Nanobody mutations against a bacterial DUF2958 protein

An asparagine on a β-strand, flanked by hydrophobic side chains and glutamates, marked the site on the target, a bacterial DUF2958 domain-containing protein. All structures and effects on binding here were predicted by a model, not measured in a laboratory.

Target sequence: MGSQEECEDPILHVKFFTPDGGWTWYVVEGEPLPDRDYLFYGYVIGAEPEWGNFTLSELQSVRGKFNLPVERELWFEPTPFSVIEKRGY

Starting nanobody: QVQLQESGGGLVQAGGSLRLSCAASRSVSFGMKMNWYRQPPGMQRELVATINFRGTTTYADSVKGRFTISRDRARNTVYLQMNSLKPEDTGVYYCNAQRVFIFSGGSYDYWGQGTQVTVSS

Backbone model:
């Protein structure tokens, strides 16, 4: 019973963001792919928040208004999803 | 590569119950949702039930209250408990593991071979 509730509030381990575009990707899990790529699953906040899969190479191709690449937040500490969810209305 | 194998289908009288199982050949990643589809005779395959990694379930209107999807992560197995079966529930039931991608909006799907469910009046 308790394990189901833990699965519903996963720990977010990594945060990526657009410095110039208002998008954020939180990562729950990842696994390596061929060609040094990586597959992530996580929570994405952009136009509407959603859960889904994305690759490192896809993130690396993203550019915002000033043509800046996606950055990884270096001081992000593992954070429960519920903390992030409470910010929404 | 994951392989999915359904079991538990068969012939049952209306009002009866069946439990379908979908065994995965290896661990299914958290980023995949698990679905049950069915294909009634002469019709297109239709979504019946979904369970995501958080345990959130959804059901087609035609099966709500009668069918329950569940998962045993330790056995890499997903179940479909089907109660109060009707002749219109007859069809081939397919297990599906689906990874949906945010950037493309596309999906990467793995399908089982299907198991026949026949509900007689």
């Amino acid at each position: 019973m308790g394990s189901q509730e833990e699965c519903e509030d996963p720990i977010l381990h990594v945060k990526f963001f657009t410095p110039d575009g208002g998008w954020t990707w939180y990562v729950v899990e990842g696994e390596p792919l061929p060609d040094r790529d990586y597959l992530f699953y996580g929570y994405v906040i952009g136009a509407e928040p959603e859960w889904g899969n994305f690759t490192l190479s896809e993130l690396q191709s993203v550019r915002g208004k000033f043509n800046l690449p996606v950055e990884r937040e270096l001081w992000f500490e593992p954070t429960p999803f519920s903390v992030i969810e409470k910010r929404g209305y | 590569q994951v392989q999915l194998q359904e079991s538990g289908g068969g012939l049952v009288q209306a009002g009866g119950s069946l439990r379908l199982s979908c065994a995965a050949s290896r661990s299914v990643s958290f980023g995949m949702k698990m679905n049950w589809y069915r294909q009634p005779p002469g019709m297109q395959r239709e979504l019946v039930a979904t369970i995501n990694f958080r345990g959130t379930t959804t059901y087609a209107d035609s099966v709500k209250g009668r069918f329950t999807i569940s998962r045993d992560r330790a056995r890499n197995t997903v179940y479909l408990q089907m109660n109060s079966l009707k002749p219109e529930d007859t069809g081939v039931y397919y297990c599906n593991a689906q990874r949906v991608f945010i950037f493309s909006g596309g999906s990467y799907d793995y399908w089982g071979q299907g198991t026949q469910v026949t509900v007689s009046s």

Numbering is sequential along each chain, without an antibody scheme. Each mutant was made from the reference, the best binder so far. Initially this was the starting nanobody, whose CDR3 backbone hydrogen-bonded to target Asn53.

I102L with S104T ranked worse. Binder Leu102 kept isoleucine's contacts and added target Trp51, while Thr104 only grazed target Glu58. Between them, binder Phe103 lost target Leu59 and Val62, which may explain the decline.

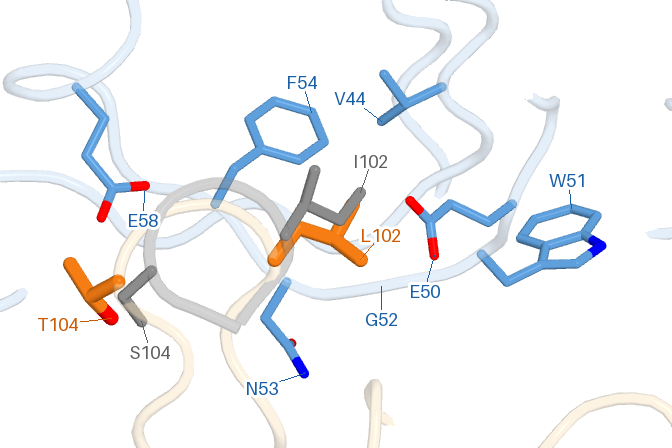
I102L and S104T, with old side chains gray, new ones orange and target residues, including Trp51 and Glu58, blue. These views use one predicted model apiece and draw its polar contacts as dashes; the text follows the consensus of the predictions, so the two can differ.

F30S, F101T, F103I and S104T together raised computed binding and were carried forward. In a shifted pose, binder Thr101 gave up phenylalanine's contact with target Leu39 and, like Thr104, hydrogen-bonded to target Glu58, whose carboxylate suits hydroxyl donors. The smaller binder Ile103 retained target Phe54 and Val62, and Ser30 lay against target Tyr41 instead of Glu29. Binder Arg99 gained a salt bridge to target Glu29, and Tyr108 reached target Leu33 and Leu39. No mutation could be credited alone.

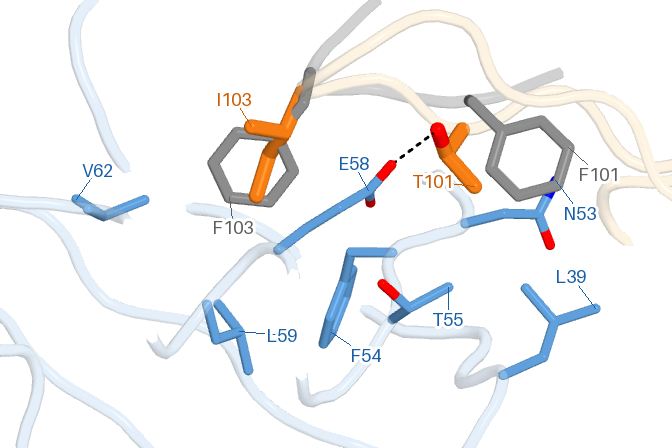
F103I and F101T beside target Phe54, Glu58 and Val62.

G31E with T101K ranked far worse, and the model could not place the binder reliably. Lysine removed the hydroxyl bonded to target Glu58, while glutamate brought negative charge toward an acidic surface where glycine had bonded to target Asn53. Either could have been responsible.

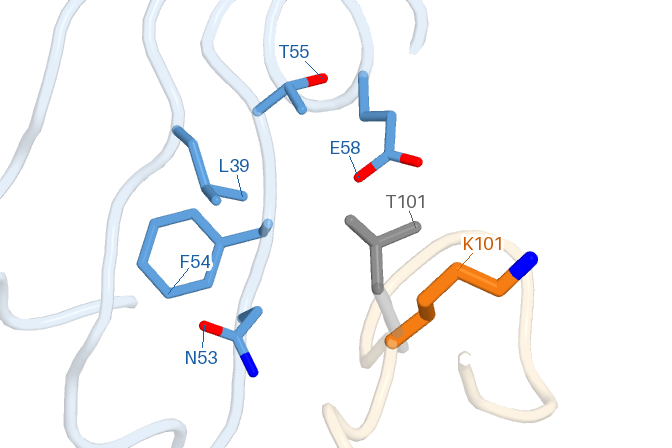
T101K near target Asn53, Phe54 and Glu58.

Computed binding fell sharply with G31L, R99F, I102R and I103N, leaving no dependable pose. Phenylalanine could not reproduce the salt bridge to target Glu29, and polar side chains probably suited target Val44, Phe54 and Val62 less than the binder's isoleucines had.

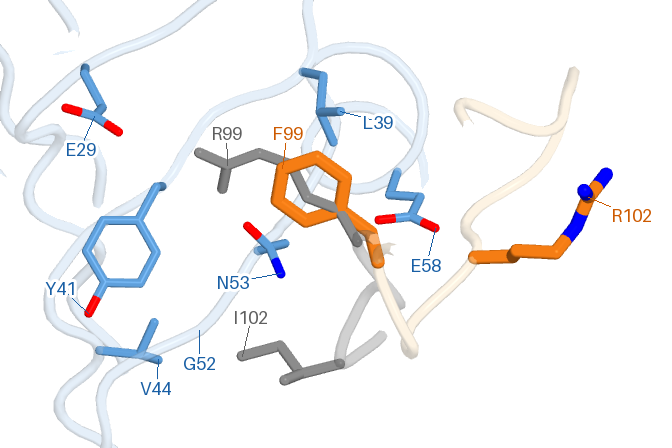
R99F and I102R overlaid on the reference pose, near target Glu29 and Val44.

The V28T, R99D mutant was far less likely to bind, by the model, and its placement was uncertain. Binder Val28 had only brushed target Glu29, whereas Arg99 had formed a salt bridge with it, so charge reversal seemed the likelier cause.

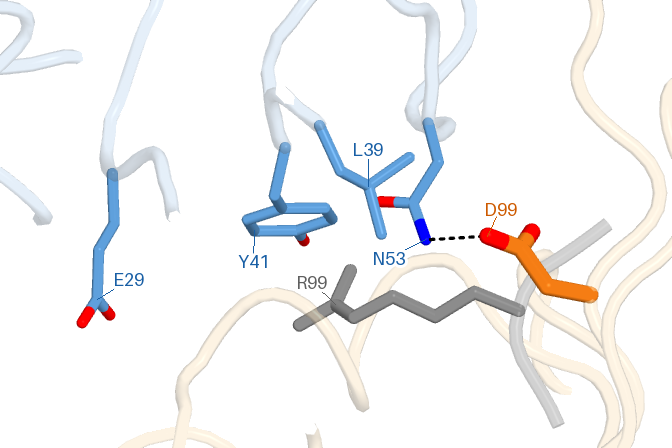
R99D among target Glu29, Leu39, Tyr41 and Asn53.

With S30T and G31R, the modelled interface deteriorated. Binder Arg31 exchanged glycine's backbone bond to target Asn53 for a salt bridge to target Glu29. The pose shifted, binder Arg99 switched to target Glu31, and Thr30 lost serine's contact with target Tyr41. The new charge pairing apparently did not compensate.

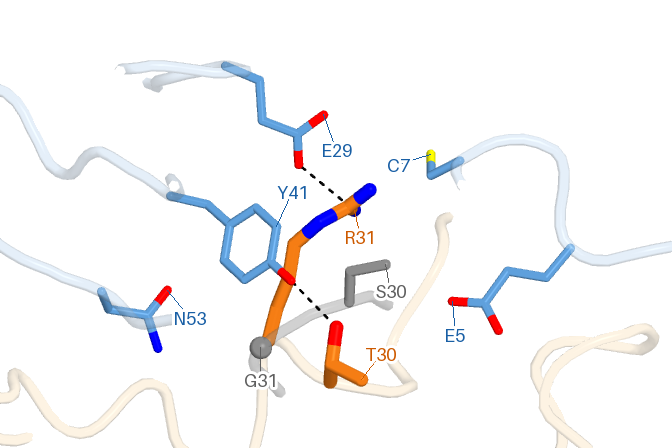
G31R and S30T near target Glu29, Tyr41 and Asn53.

S29A with T101G ranked far worse and gave no trustworthy pose. Binder Ser29 had lacked a stable partner, but Thr101 had touched target Asn53, Phe54 and Glu58. Glycine removed that side chain and may also have loosened the loop.

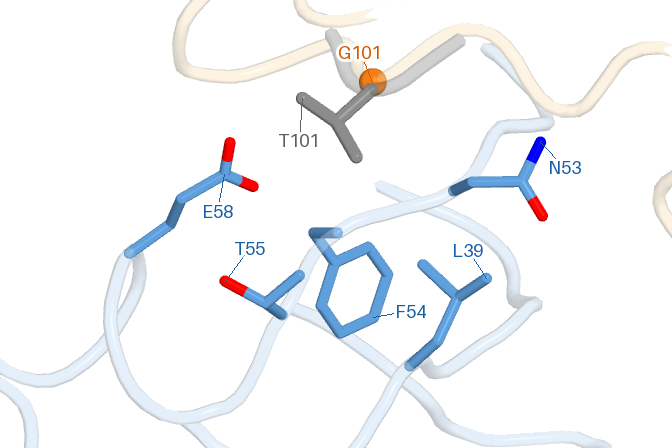
T101G beside target Asn53, Phe54 and Glu58.

V28S and Y108R sent computed binding steeply down, with the binder's position unresolved. Binder Val28 had been peripheral, whereas Tyr108 had covered target Leu33, Leu39 and Thr55, a largely nonpolar patch probably better matched by a ring than by a charge.

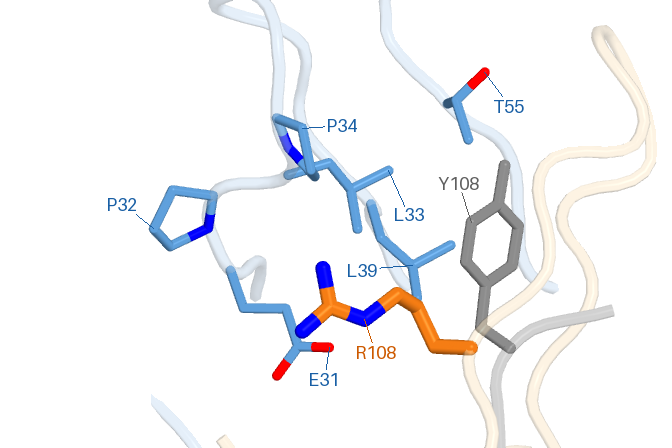
Y108R overlaid on the reference pose, near target Leu33, Leu39 and Thr55.

S29N with F53N ranked better and became the reference. Binder Asn29 came within light contact of target Glu29 and Tyr41, while binder position 53 lost its marginal contact with target Trp51. The salt bridge from binder Arg99 moved from target Glu29 to Glu31. These changes did not clearly explain the gain.

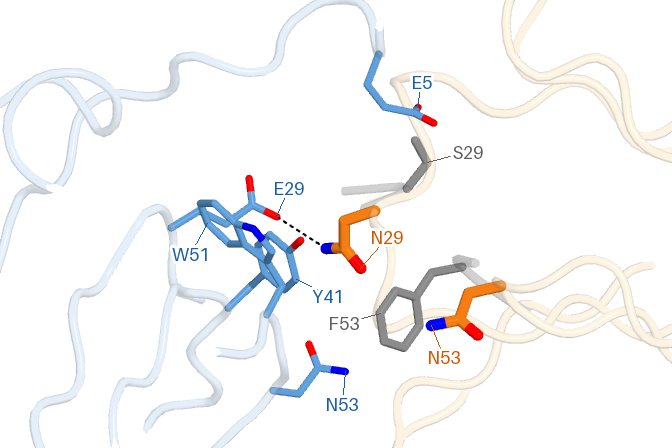
S29N and F53N with target Glu29, Tyr41 and Trp51.

M32N and I102L lowered computed binding. Binder Leu102 kept isoleucine's contacts and added target Gly52, but binder Val100 lost its backbone bond to target Asn53. Neither residue at binder position 32 steadily touched the target, so any effect there was probably indirect.

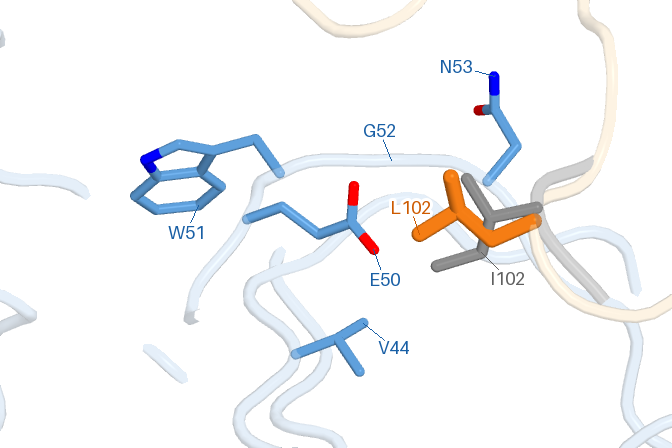
I102L beside target Val44, Glu50 and Gly52.

V100T with I102L ranked about level with the reference and was not kept. Both positions preserved their bonds to target Asn53, as backbone interactions often can after conservative mutations, although binder Ile103 lost target Phe54.

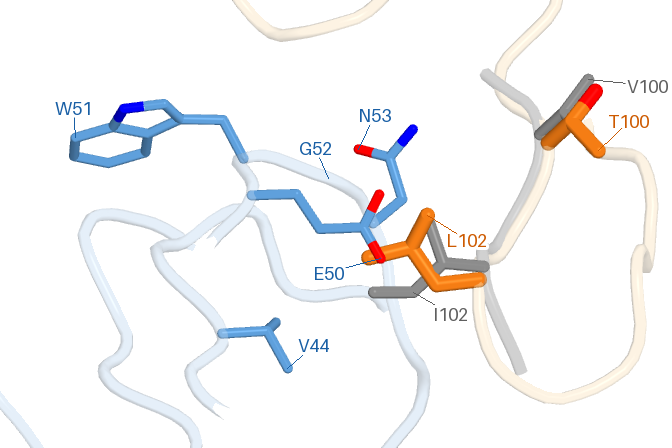
I102L and V100T near target Val44, Gly52 and Asn53.

G31F and I102L left computed binding essentially unchanged, and the reference stood. Binder Phe31 lost glycine's bond to target Asn53, and binder Arg99 lost its own. Possibly in compensation, the binder's Ser30 backbone bonded to that asparagine and Arg99 regained target Glu29.

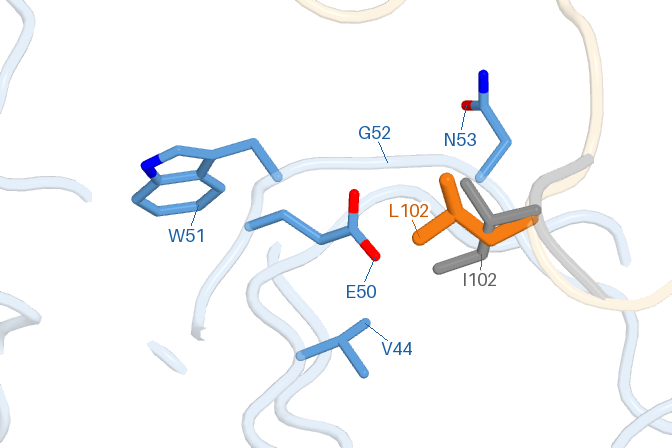
I102L with target Val44, Glu50 and Asn53.

The modelled interface deteriorated severely with T101P and I102V, and no reliable pose emerged. Proline lacked the hydroxyl for target Glu58 and may have distorted the neighbouring backbone pairing with target Asn53. Valine also offered less reach toward target Val44.

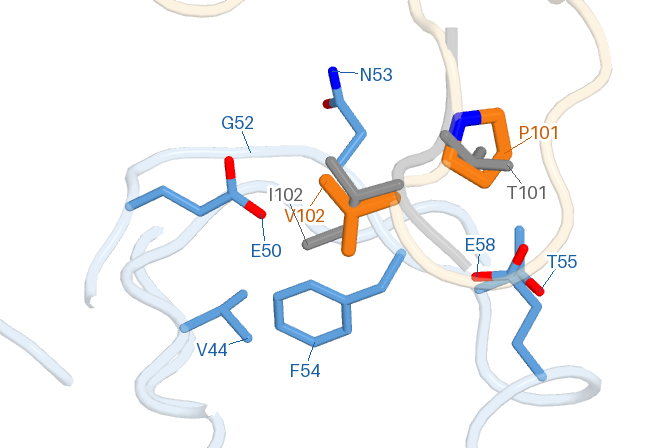
I102V and T101P near target Val44, Asn53 and Glu58.

G106K with Y110R ranked about the same and was set aside. Binder Arg110 replaced tyrosine's hydrogen bond and packing at target Glu31 with a salt bridge, perhaps an even trade. Binder Lys106, like glycine, merely skimmed target Glu58.

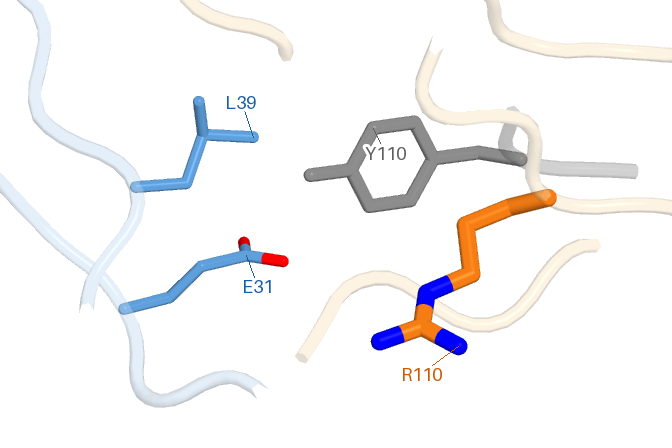
Y110R beside target Glu31 and Leu39.

V28I and Y110K improved the modelled interface, and both entered the reference. Binder position 28 still had no stable partner, and Lys110 only grazed target Glu31, where tyrosine had hydrogen-bonded. Binder Gln1 now rested against that glutamate, while Arg99 lost its hydrogen bond to target Asn53. The contacts offered no clear reason for the improvement.

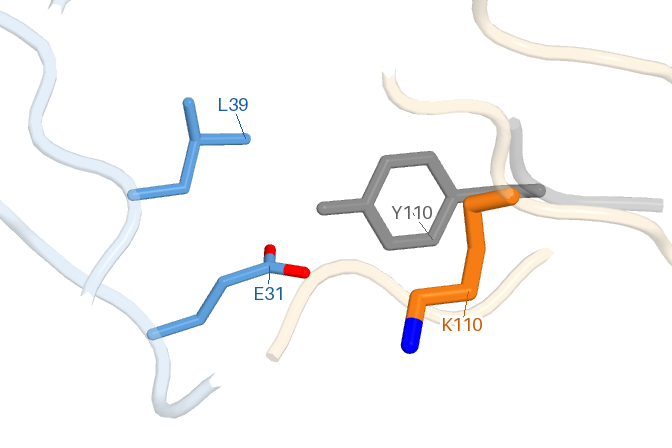
Y110K beside target Glu31 and Leu39.

G31R, I102D, I103N and G106D made the nanobody far less likely to bind, by the model, which found no convincing placement. The binder's isoleucines had covered target Val44, Phe54 and Val62, and the new aspartates were plausibly repelled by target Glu50 and Glu58.

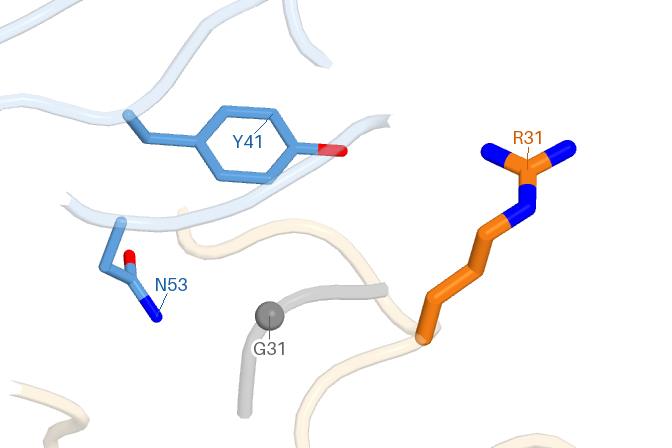
G31R overlaid on the reference pose, near target Tyr41 and Asn53.

Computed binding went up with V100T, I102L and S107T, which were all carried forward. The backbone bonds to target Asn53 persisted, binder Leu102 added target Gly52, and Ile103 lost target Phe54. Binder position 107 made no lasting contact before or after. V100T with I102L had been neutral in an earlier reference, so either S107T or the changed background could have mattered.

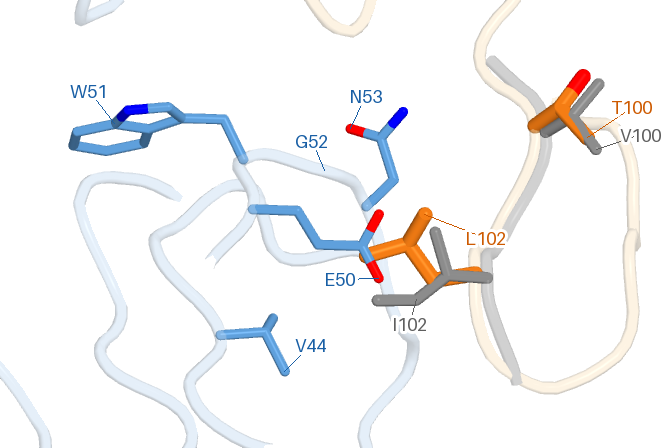
I102L and V100T beside target Val44, Gly52 and Asn53.

S30D, G31T, L102R and T104I ranked far worse, with no credible pose. Binder Ser30 had hydrogen-bonded to target Glu6 and Tyr41, and Gly31 to target Asn53; aspartate there risked repulsion from the glutamate. Arginine put a charge where leucine had met target Val44, and isoleucine lacked threonine's hydroxyl for target Glu58. Their effects could not be separated.

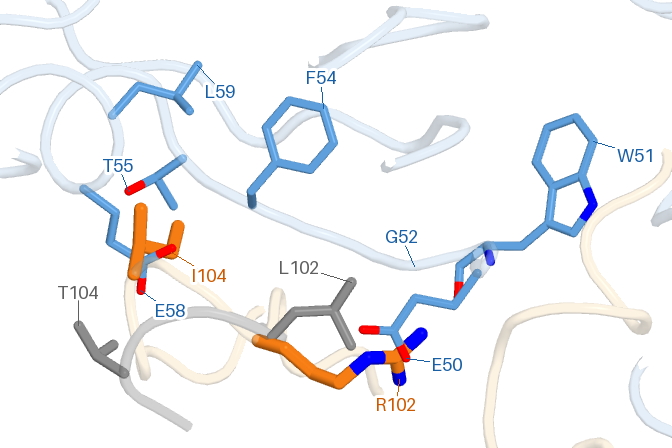
L102R and T104I overlaid on the reference pose, near target Glu50, Phe54 and Glu58.

With M32N and N52T, computed binding dropped greatly. Neither binder position had steadily touched the target, and afterwards Asn32 only brushed target Asn53. Yet binder Gly31 and Thr100 lost their backbone bonds to that residue, and Ser30 its bond to target Tyr41. Both M32N mutants lost the bond from binder position 100, suggesting that methionine supported the loops, although it was never mutated alone.

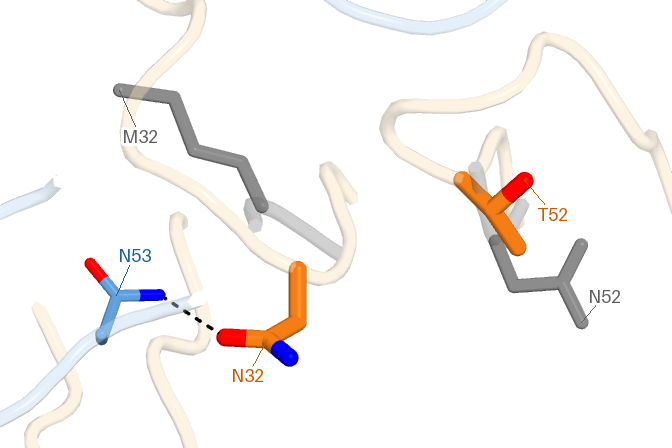
M32N and N52T with target Asn53.

The best design was the reference produced by V100T, I102L and S107T, which also carried V28I, S29N, F30S, F53N, F101T, F103I, S104T and Y110K. It ranked far better than the start, and its interface was confidently predicted.

Final nanobody: QVQLQESGGGLVQAGGSLRLSCAASRSINSGMKMNWYRQPPGMQRELVATINNRGTTTYADSVKGRFTISRDRARNTVYLQMNSLKPEDTGVYYCNAQRTTLITGGTYDKWGQGTQVTVSS

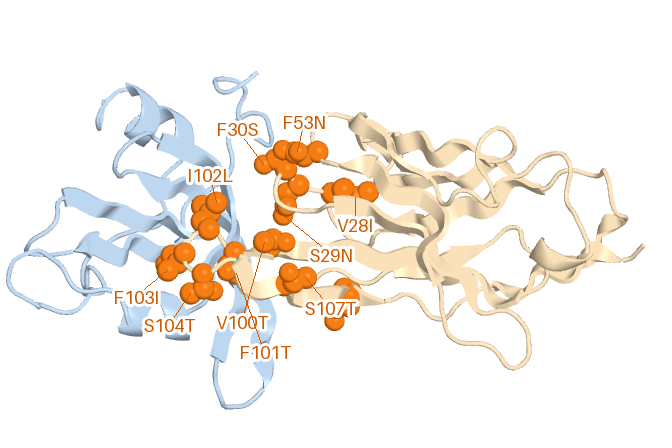
The final complex, with the target pale blue, the binder pale orange and side chains that differ from the start as orange spheres.

Overall, the predictions favored a binder that held target Asn53 through the backbone at positions 31, 100 and 102, with threonines at 101 and 104 hydrogen-bonding to target Glu58. They favored leucine or isoleucine at binder position 102 against target Val44, a hydrophobic residue at 103 against target Val62, and tyrosine at 108 over target Leu33 and Leu39. Binder Arg99 suited target Glu29 or Glu31, and small polar residues at binder positions 29 and 30 suited the area around target Tyr41.

The changes to avoid, all inferred from combined mutations, were charges at binder positions 102 and 108, asparagine at 32 or 103, acidic residues at 30, 31 or 99, and glycine, proline or lysine at 101.